# Substitutions in a nanobody against an HPr family phosphocarrier protein

The target was an HPr family phosphocarrier protein from a Lachnospiraceae bacterium.

Target sequence: MTDIPVLLNDKDQIEKFVQINSSLECQVDVSDGRISINGKSIIGLLSLSLFDPLHVSLIGENINVSKVVSAYKKYNLIA

Starting nanobody, numbered sequentially: QVQLVESGGGLVQPGGSLRLSCAASGFTFRIIIMGWYRQAPGKQRELVARFSSNGRTQYADSVKGRFTISGDNAKNTVYLQMNSLKPEDTAVYYCNALVFIRSSDSGIEDYWGQGTQVTVSS

Here is the predicted structure of the unmutated complex.
Amino acid sequence: MTDIPVLLNDKDQIEKFVQINSSLECQVDVSDGRISINGKSIIGLLSLSLFDPLHVSLIGENINVSKVVSAYKKYNLIA
Amino acid sequence: QVQLVESGGGLVQPGGSLRLSCAASGFTFRIIIMGWYRQAPGKQRELVARFSSNGRTQYADSVKGRFTISGDNAKNTVYLQMNSLKPEDTAVYYCNALVFIRSSDSGIEDYWGQGTQVTVSS
């Protein structure tokens, strides 16, 4: 199980985060420590505690985690 | 659509204080983030402070300890208390709101106020 820390502070970060996640074939779970939601859903994401670090889990087989982390870093999403 | 109404700008001496307010109104929206940005002549617009709907705040380093952002989620209103003002705080201050709107083009949208001038000069 992965645990990638992410911080979302503005519109561009929220949109890029969902866009990256939606391009993945694996399941993407995002948690604020209280609840977990589908990281491909912008509506679900808005139920989380923004400005606090979020925890991303990539669920599936043969996932290239380093490629996902690199995509997140490119758009300054890593906490 | 959402409309932002700013108030509280003006001319003040160094060391003085001002309080800005910004109220968001419109149909069928939920506030996600509200905040203040500023733009001085010849400079890029920069973040001053922002307030999330869950009560979290962020500040630019240049204003920490001097400015306080607060919000009233029931009124969709954000306030910026500016203390110990300096000439370098002179700028047009813009209110910004990131909102969720349920419509045929549903999603998150940024809205900006018209700006209010803050001038700090002796």
């Amino acid at each position: 199980m992965t645990d990638i820390p992410v911080l979302l502070n503005d519109k561009d970060q929220i949109e890029k985060f969902v866009q990256i996640n939606s391009s993945l074939e694996c399941q993407v779970d995002v948690s604020d420590g209280r609840i977990s939601i589908n990281g491909k859903s912008i509506i679900g994401l808005l139920s989380l505690s923004l400005f606090d670090p979020l925890h991303v889990s990539l669920i599936g087989e043969n996932i290239n985690v380093s490629k996902v982390v690199s995509a997140y870093k490119k758009y300054n999403l890593i906490a | 659509q959402v409309q932002l109404v700013e108030s509280g700008g003006g001319l003040v001496q160094p060391g003085g204080s001002l309080r800005l307010s910004c109220a968001a109104s419109g149909f069928t929206f939920r506030i996600i983030i509200m905040g203040w940005y500023r733009q001085a002549p010849g400079k890029q617009r920069e973040l001053v402070a922002r307030f999330s709907s869950n009560g979290r705040t962020q500040y630019a380093d240049s204003v920490k300890g001097r400015f306080t952002i607060s919000g009233d989620n029931a009124k969709n209103t954000v306030y910026l208390q500016m203390n110990s003002l300096k000439p370098e705080d002179t700028a047009v201050y813009y209110c910004n709101a990131l909102v969720f709107i349920r419509s045929s083009d549903s999603g998150i949208e940024d809205y900006w106020g018209q700006g209010t001038q803050v001038t700090v000069s002796s």

All structures and binding effects described here, however plausible, were computed rather than measured.

Round 1. N54G left predicted binding essentially unaffected. In CDR2, binder N54 had only grazed target S49 and L50, and glycine only grazed target L48, so there was apparently little to lose. The starting design remained the parent sequence.

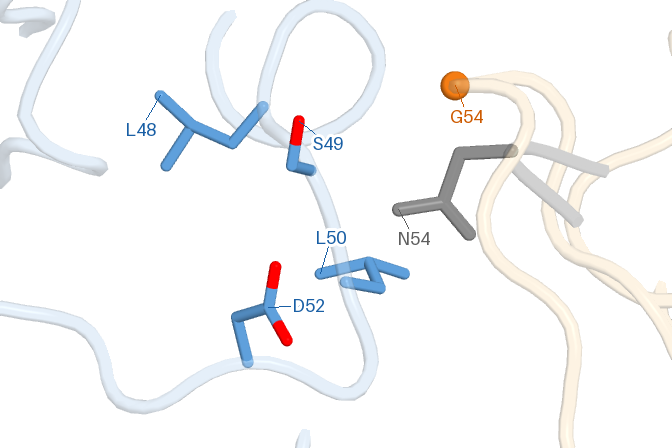
N54G near target L48, S49, L50 and D52, with the old side chain gray, the new one orange and target residues blue. In every panel, a dashed line is a polar contact in that particular model; the description keeps to bonds found in a majority of the models.

Round 2. In the R30L and E109D variant, modelled binding was about as strong as in the parent sequence. Binder D109 in CDR3 formed a salt bridge with target K11, while L30 in CDR1 made no lasting contact. Losses elsewhere, including the hydrogen bond from binder Q58 to target N9, may have offset the gain. Neither substitution was kept.

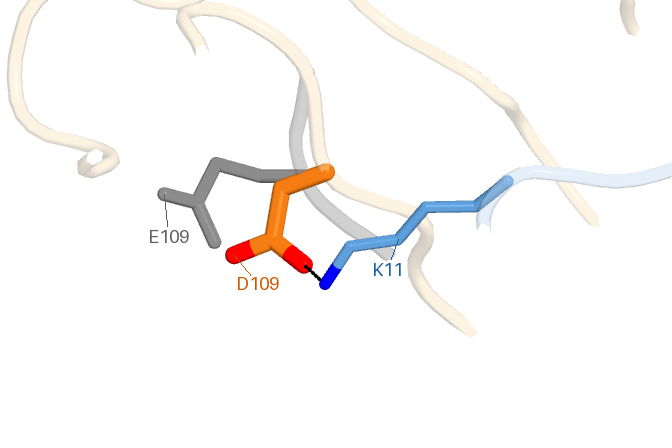
E109D beside target K11.

Round 3. On this prediction, Q58E with D110V made binding far weaker. Binder Q58 had hydrogen-bonded to target N9 and rested against target F51, and binder D110 had lain against target K11. The variant could not be placed reliably, leaving the cause unresolved.

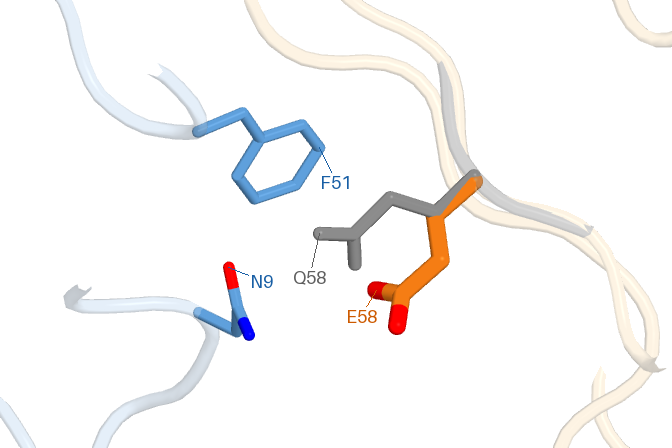
Q58E superimposed on the parent pose, with target N9 and F51.

Round 4. The S52T and I108W variant was predicted to associate far less readily than the parent sequence. Binder S52 had contacted target F51, while I108 in CDR3 had nestled among target K11, I14, E15, I42 and L46. Added bulk may have disturbed either site, but no dependable structure emerged to show it.

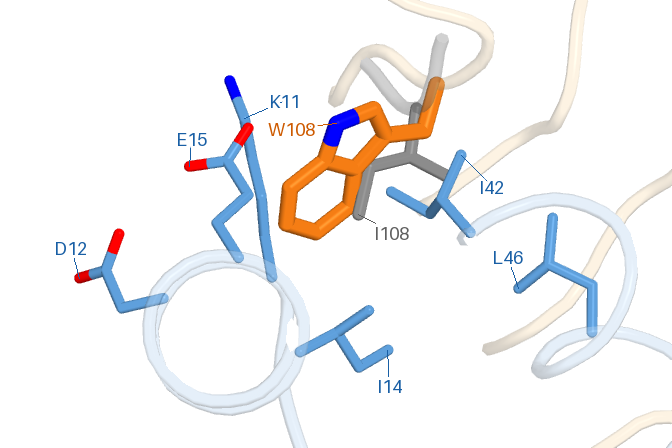
I108W superimposed on the parent pose, with target K11, I14, E15, I42 and L46.

Round 5. For I33L with N54S, the prediction was worse binding. Binder L33 in CDR1 kept the contact with target F51 and added target L50, while S54 stayed peripheral. Binder Q58, however, lost its hydrogen bond to target N9, which may have outweighed the extra packing.

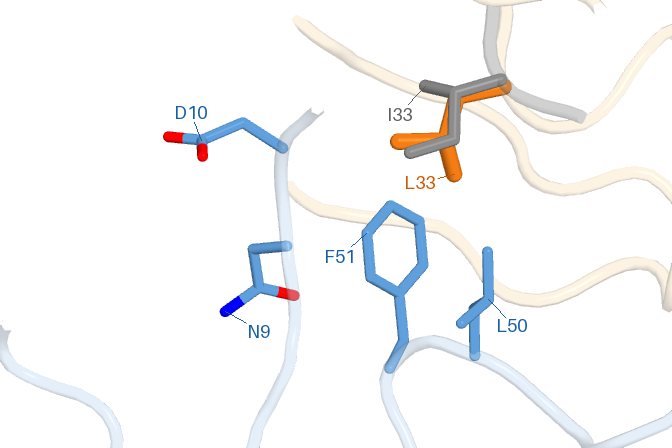
I33L with target N9, D10, L50 and F51.

Round 6. In the modelled complex, the R50S and F100W variant bound far less favorably than the parent sequence. Binder R50 in CDR2 had hydrogen-bonded to the backbone of target N9, and F100 in CDR3 had covered the hydrophobic target residues I43 and L46. Serine lacks arginine's reach and tryptophan needs more room, but without a reliable pose neither explanation could be checked.

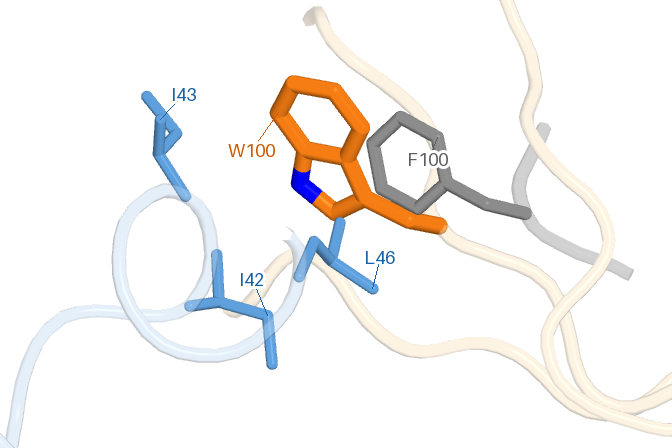
F100W with target I42, I43 and L46.

Round 7. T57M had no clear effect on predicted binding. Threonine and methionine alike only brushed target F51, suggesting that this CDR2 side chain contributed little. The parent sequence was retained.

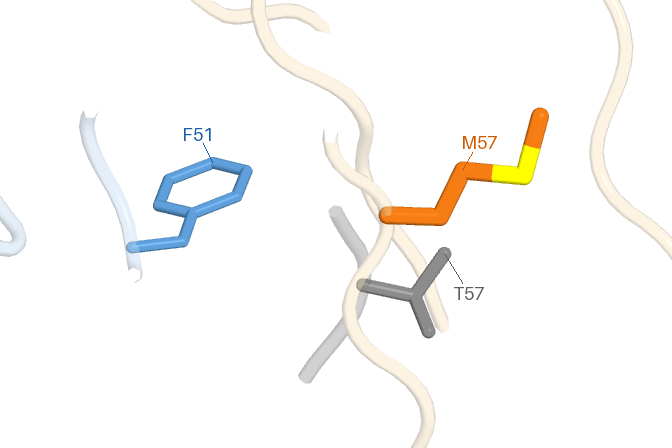
T57M beside target F51.

Round 8. In the F51L and I108L variant, computed binding was stronger than in the parent sequence. Binder position 51 hardly met the target before or after. Binder L108 kept isoleucine's contacts with target K11, I14, I42 and L46, gave up E15, and added a backbone hydrogen bond to K11. Binder R30 also gained a hydrogen bond to the backbone of target L46. Leucine's different branching may have suited this largely hydrophobic patch, although neither substitution was tested alone. Both entered the parent sequence.

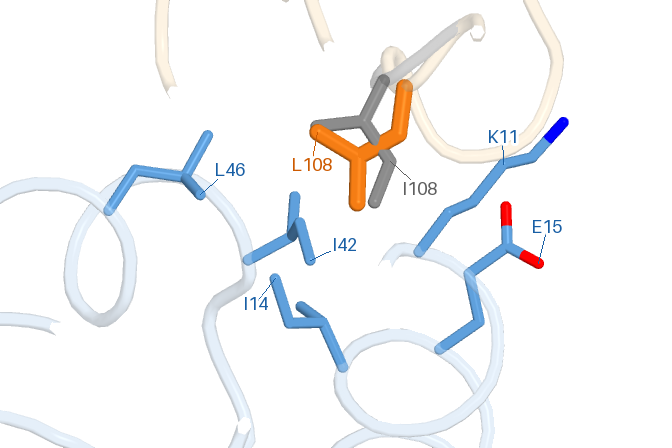
I108L with target K11, I14, E15, I42 and L46.

Round 9. I33L with L98Q was predicted to make binding weaker. The pose shifted, and binder residue 33 left target L50 and F51 for the charged D10. Binder Q98 in CDR3 added a hydrogen bond to the backbone of target K11, but binder I32 lost target L46 and binder R50 lost target F51. The new contacts apparently did not repay the disrupted packing.

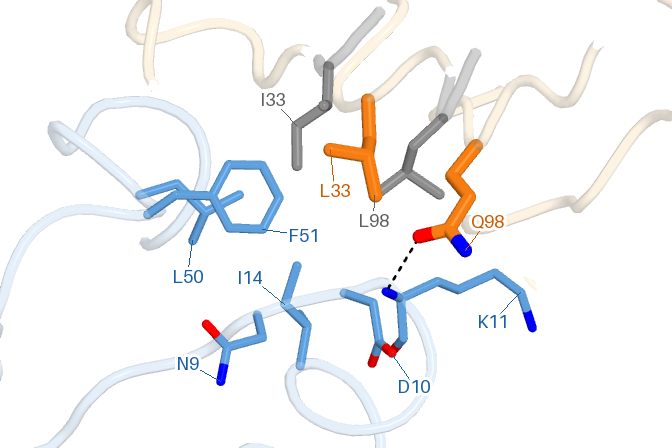
I33L and L98Q with target D10, K11, L50 and F51.

Round 10. The R30Q and I33V variant was expected to associate less readily than the parent sequence. Binder Q30 lost arginine's hydrogen bond to the backbone of target L46, and V33 reached target F51 but no longer L50. Both replacements were shorter, which plausibly cost these contacts.

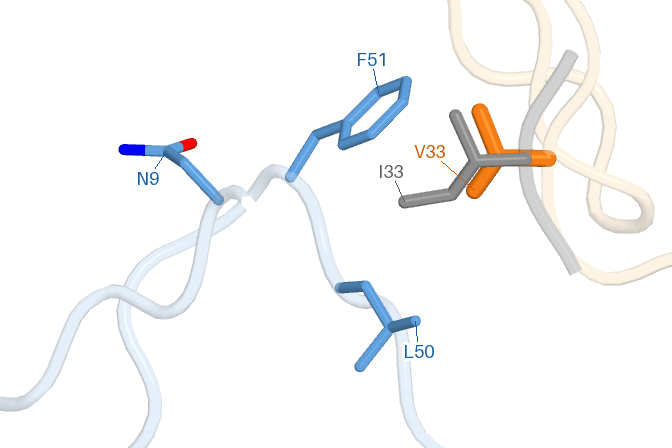
I33V with target N9, L50 and F51.

Round 11. For F100V with L108W, the modelling indicated worse binding. Binder V100 gave up phenylalanine's packing against target I43 and L46. Binder W108 still covered leucine's patch but lacked the backbone hydrogen bond to target K11. Either loss could have contributed.

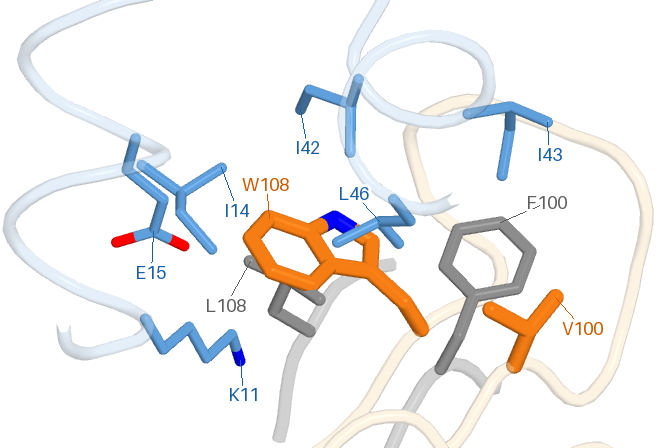
F100V and L108W with target K11, I14, I42, I43 and L46.

Round 12. In the computed complex, the R50Y variant bound far less favorably than the parent sequence. Arginine had hydrogen-bonded to the backbone of target N9 and leaned on target F51, whereas tyrosine yielded no trustworthy pose. Consistent with round 6, this single substitution suggested a need for arginine's long, flexible, hydrogen-donating side chain.

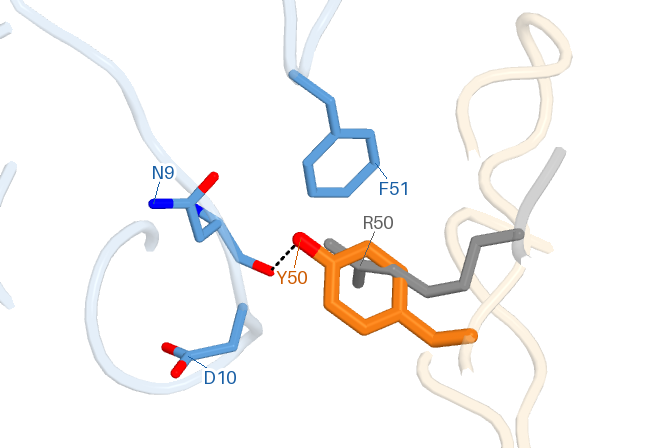
R50Y with target N9, D10 and F51.

Round 13. N54F with L98F gave much poorer predicted binding. In the current parent sequence, binder N54 hydrogen-bonded to target S49 and the backbone of L48. Phenylalanine could not make those bonds and lay against target S47 instead. Binder F98 added target I14 to its K11 contact, but binder I33 lost target L50. The added rings seemed a poor exchange for the lost contacts.

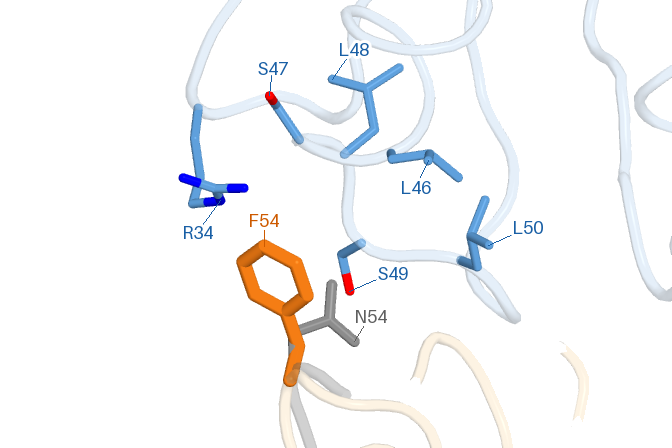
N54F with target S47, L48, S49 and L50.

Round 14. In the I33F and L98I variant, modelled binding was far weaker than in the parent sequence. Binder F33 spread beyond target L50 and F51 to D10 and I14, while I98 stayed against target K11. Binder L108 lost its backbone hydrogen bond to that lysine. Crowding was possible, but the contacts did not explain so large a decline.

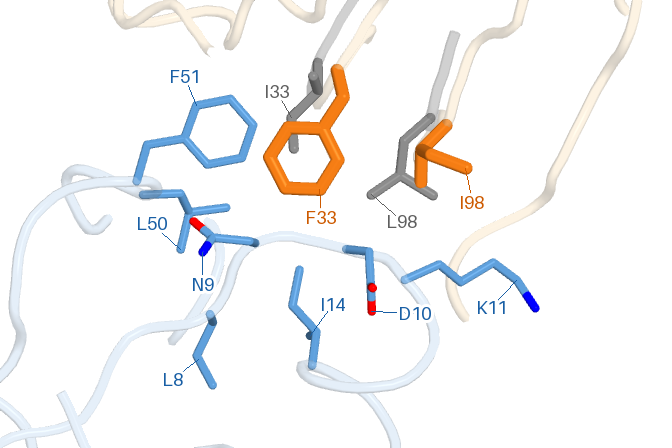
I33F and L98I with target D10, K11, I14, L50 and F51.

Round 15. On this prediction, T57L with Q58M weakened binding. Binder L57 remained marginal, and M58 touched target N9 and F51 without glutamine's hydrogen bond to N9. The backbone bond from binder L108 to target K11 also disappeared. Given the tolerance of position 57 in round 7, Q58M was the likelier cause, though it was not isolated.

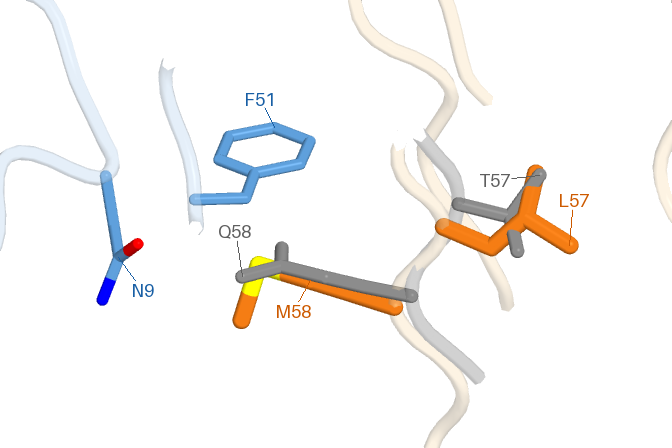
T57L and Q58M with target N9 and F51.

Round 16. The S52I and N54K variant was computed to associate far less readily than the parent sequence. Binder S52 had sat against target F51, and binder N54 had bonded to target L48 and S49. Larger side chains may not have fitted along this target loop, although no credible placement was available to confirm that.

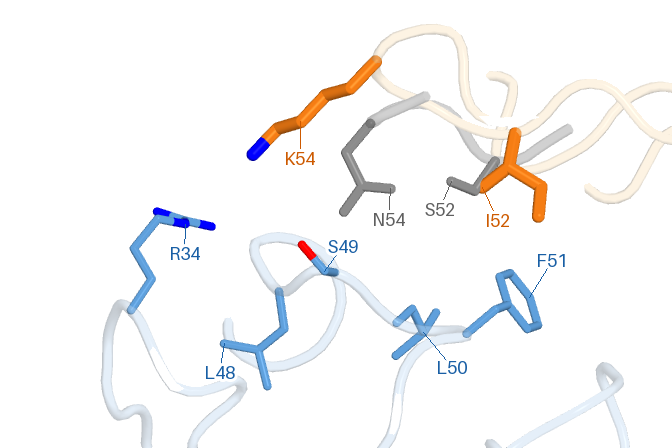
S52I and N54K with target R34, L48, S49, L50 and F51.

Round 17. For D110R, the predicted result was worse binding. Aspartate had only skimmed target K11, whereas arginine formed a salt bridge with target D10, as did binder R50. Binder L108 again lost its backbone hydrogen bond. That loss, or positive charge near target K11, may have outweighed the new salt bridges.

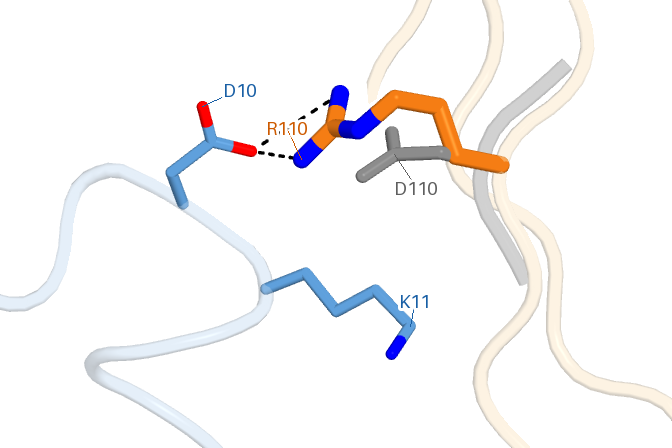
D110R with target D10 and K11.

Round 18. In the modelled complex, the R56Q variant bound more favorably than the parent sequence. Binder R56 in CDR2 had contacted target F51 and formed a salt bridge with target D52. Glutamine lay against target S49 and F51 and hydrogen-bonded to D52 and the backbone of L50 and F51. Its shorter, neutral side chain seemed to match this loop well enough to offset contacts lost by binder R30, I33 and N54. The substitution was kept.

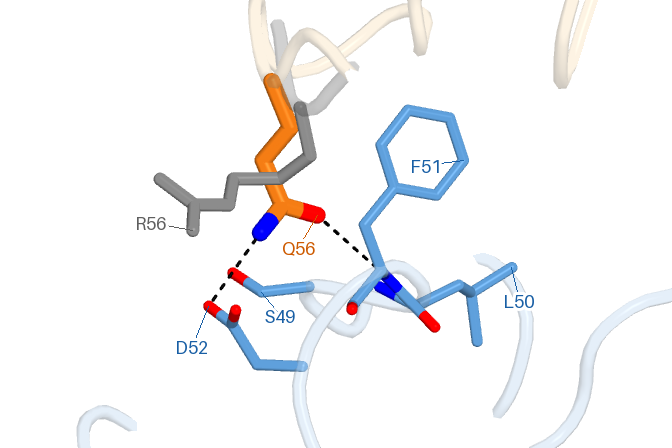
R56Q with target S49, L50, F51 and D52.

The best design carried F51L, R56Q and I108L. It was predicted to bind far better than the starting nanobody, with moderate confidence in its interface.

Final sequence: QVQLVESGGGLVQPGGSLRLSCAASGFTFRIIIMGWYRQAPGKQRELVARLSSNGQTQYADSVKGRFTISGDNAKNTVYLQMNSLKPEDTAVYYCNALVFIRSSDSGLEDYWGQGTQVTVSS

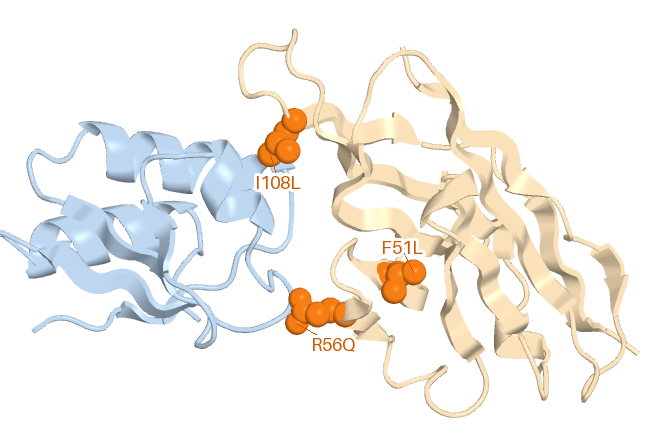
The final complex, with the target pale blue, the binder pale orange and the substituted side chains as orange spheres.

Overall, the predictions favored a binder that engaged two target surfaces. On the helical patch of target K11, I14, I42, I43 and L46, they favored hydrophobic side chains: aliphatic binder I32, L98 and L108, and aromatic F100. At target N9 and the S49–D52 loop, they favored binder I33 and a small S52 against target F51, with arginine at binder position 50 and glutamine at 56 supplying hydrogen bonds to the target backbone. Glutamine was also best retained at binder position 58.

The predictions argued most directly against R50Y and D110R. Variants that replaced binder I33, L98 or F100, enlarged position 52 or 54, or put tryptophan at 108 also fared worse, though always with a second substitution present. Extra bulk or an extra salt bridge did not ensure better predicted binding.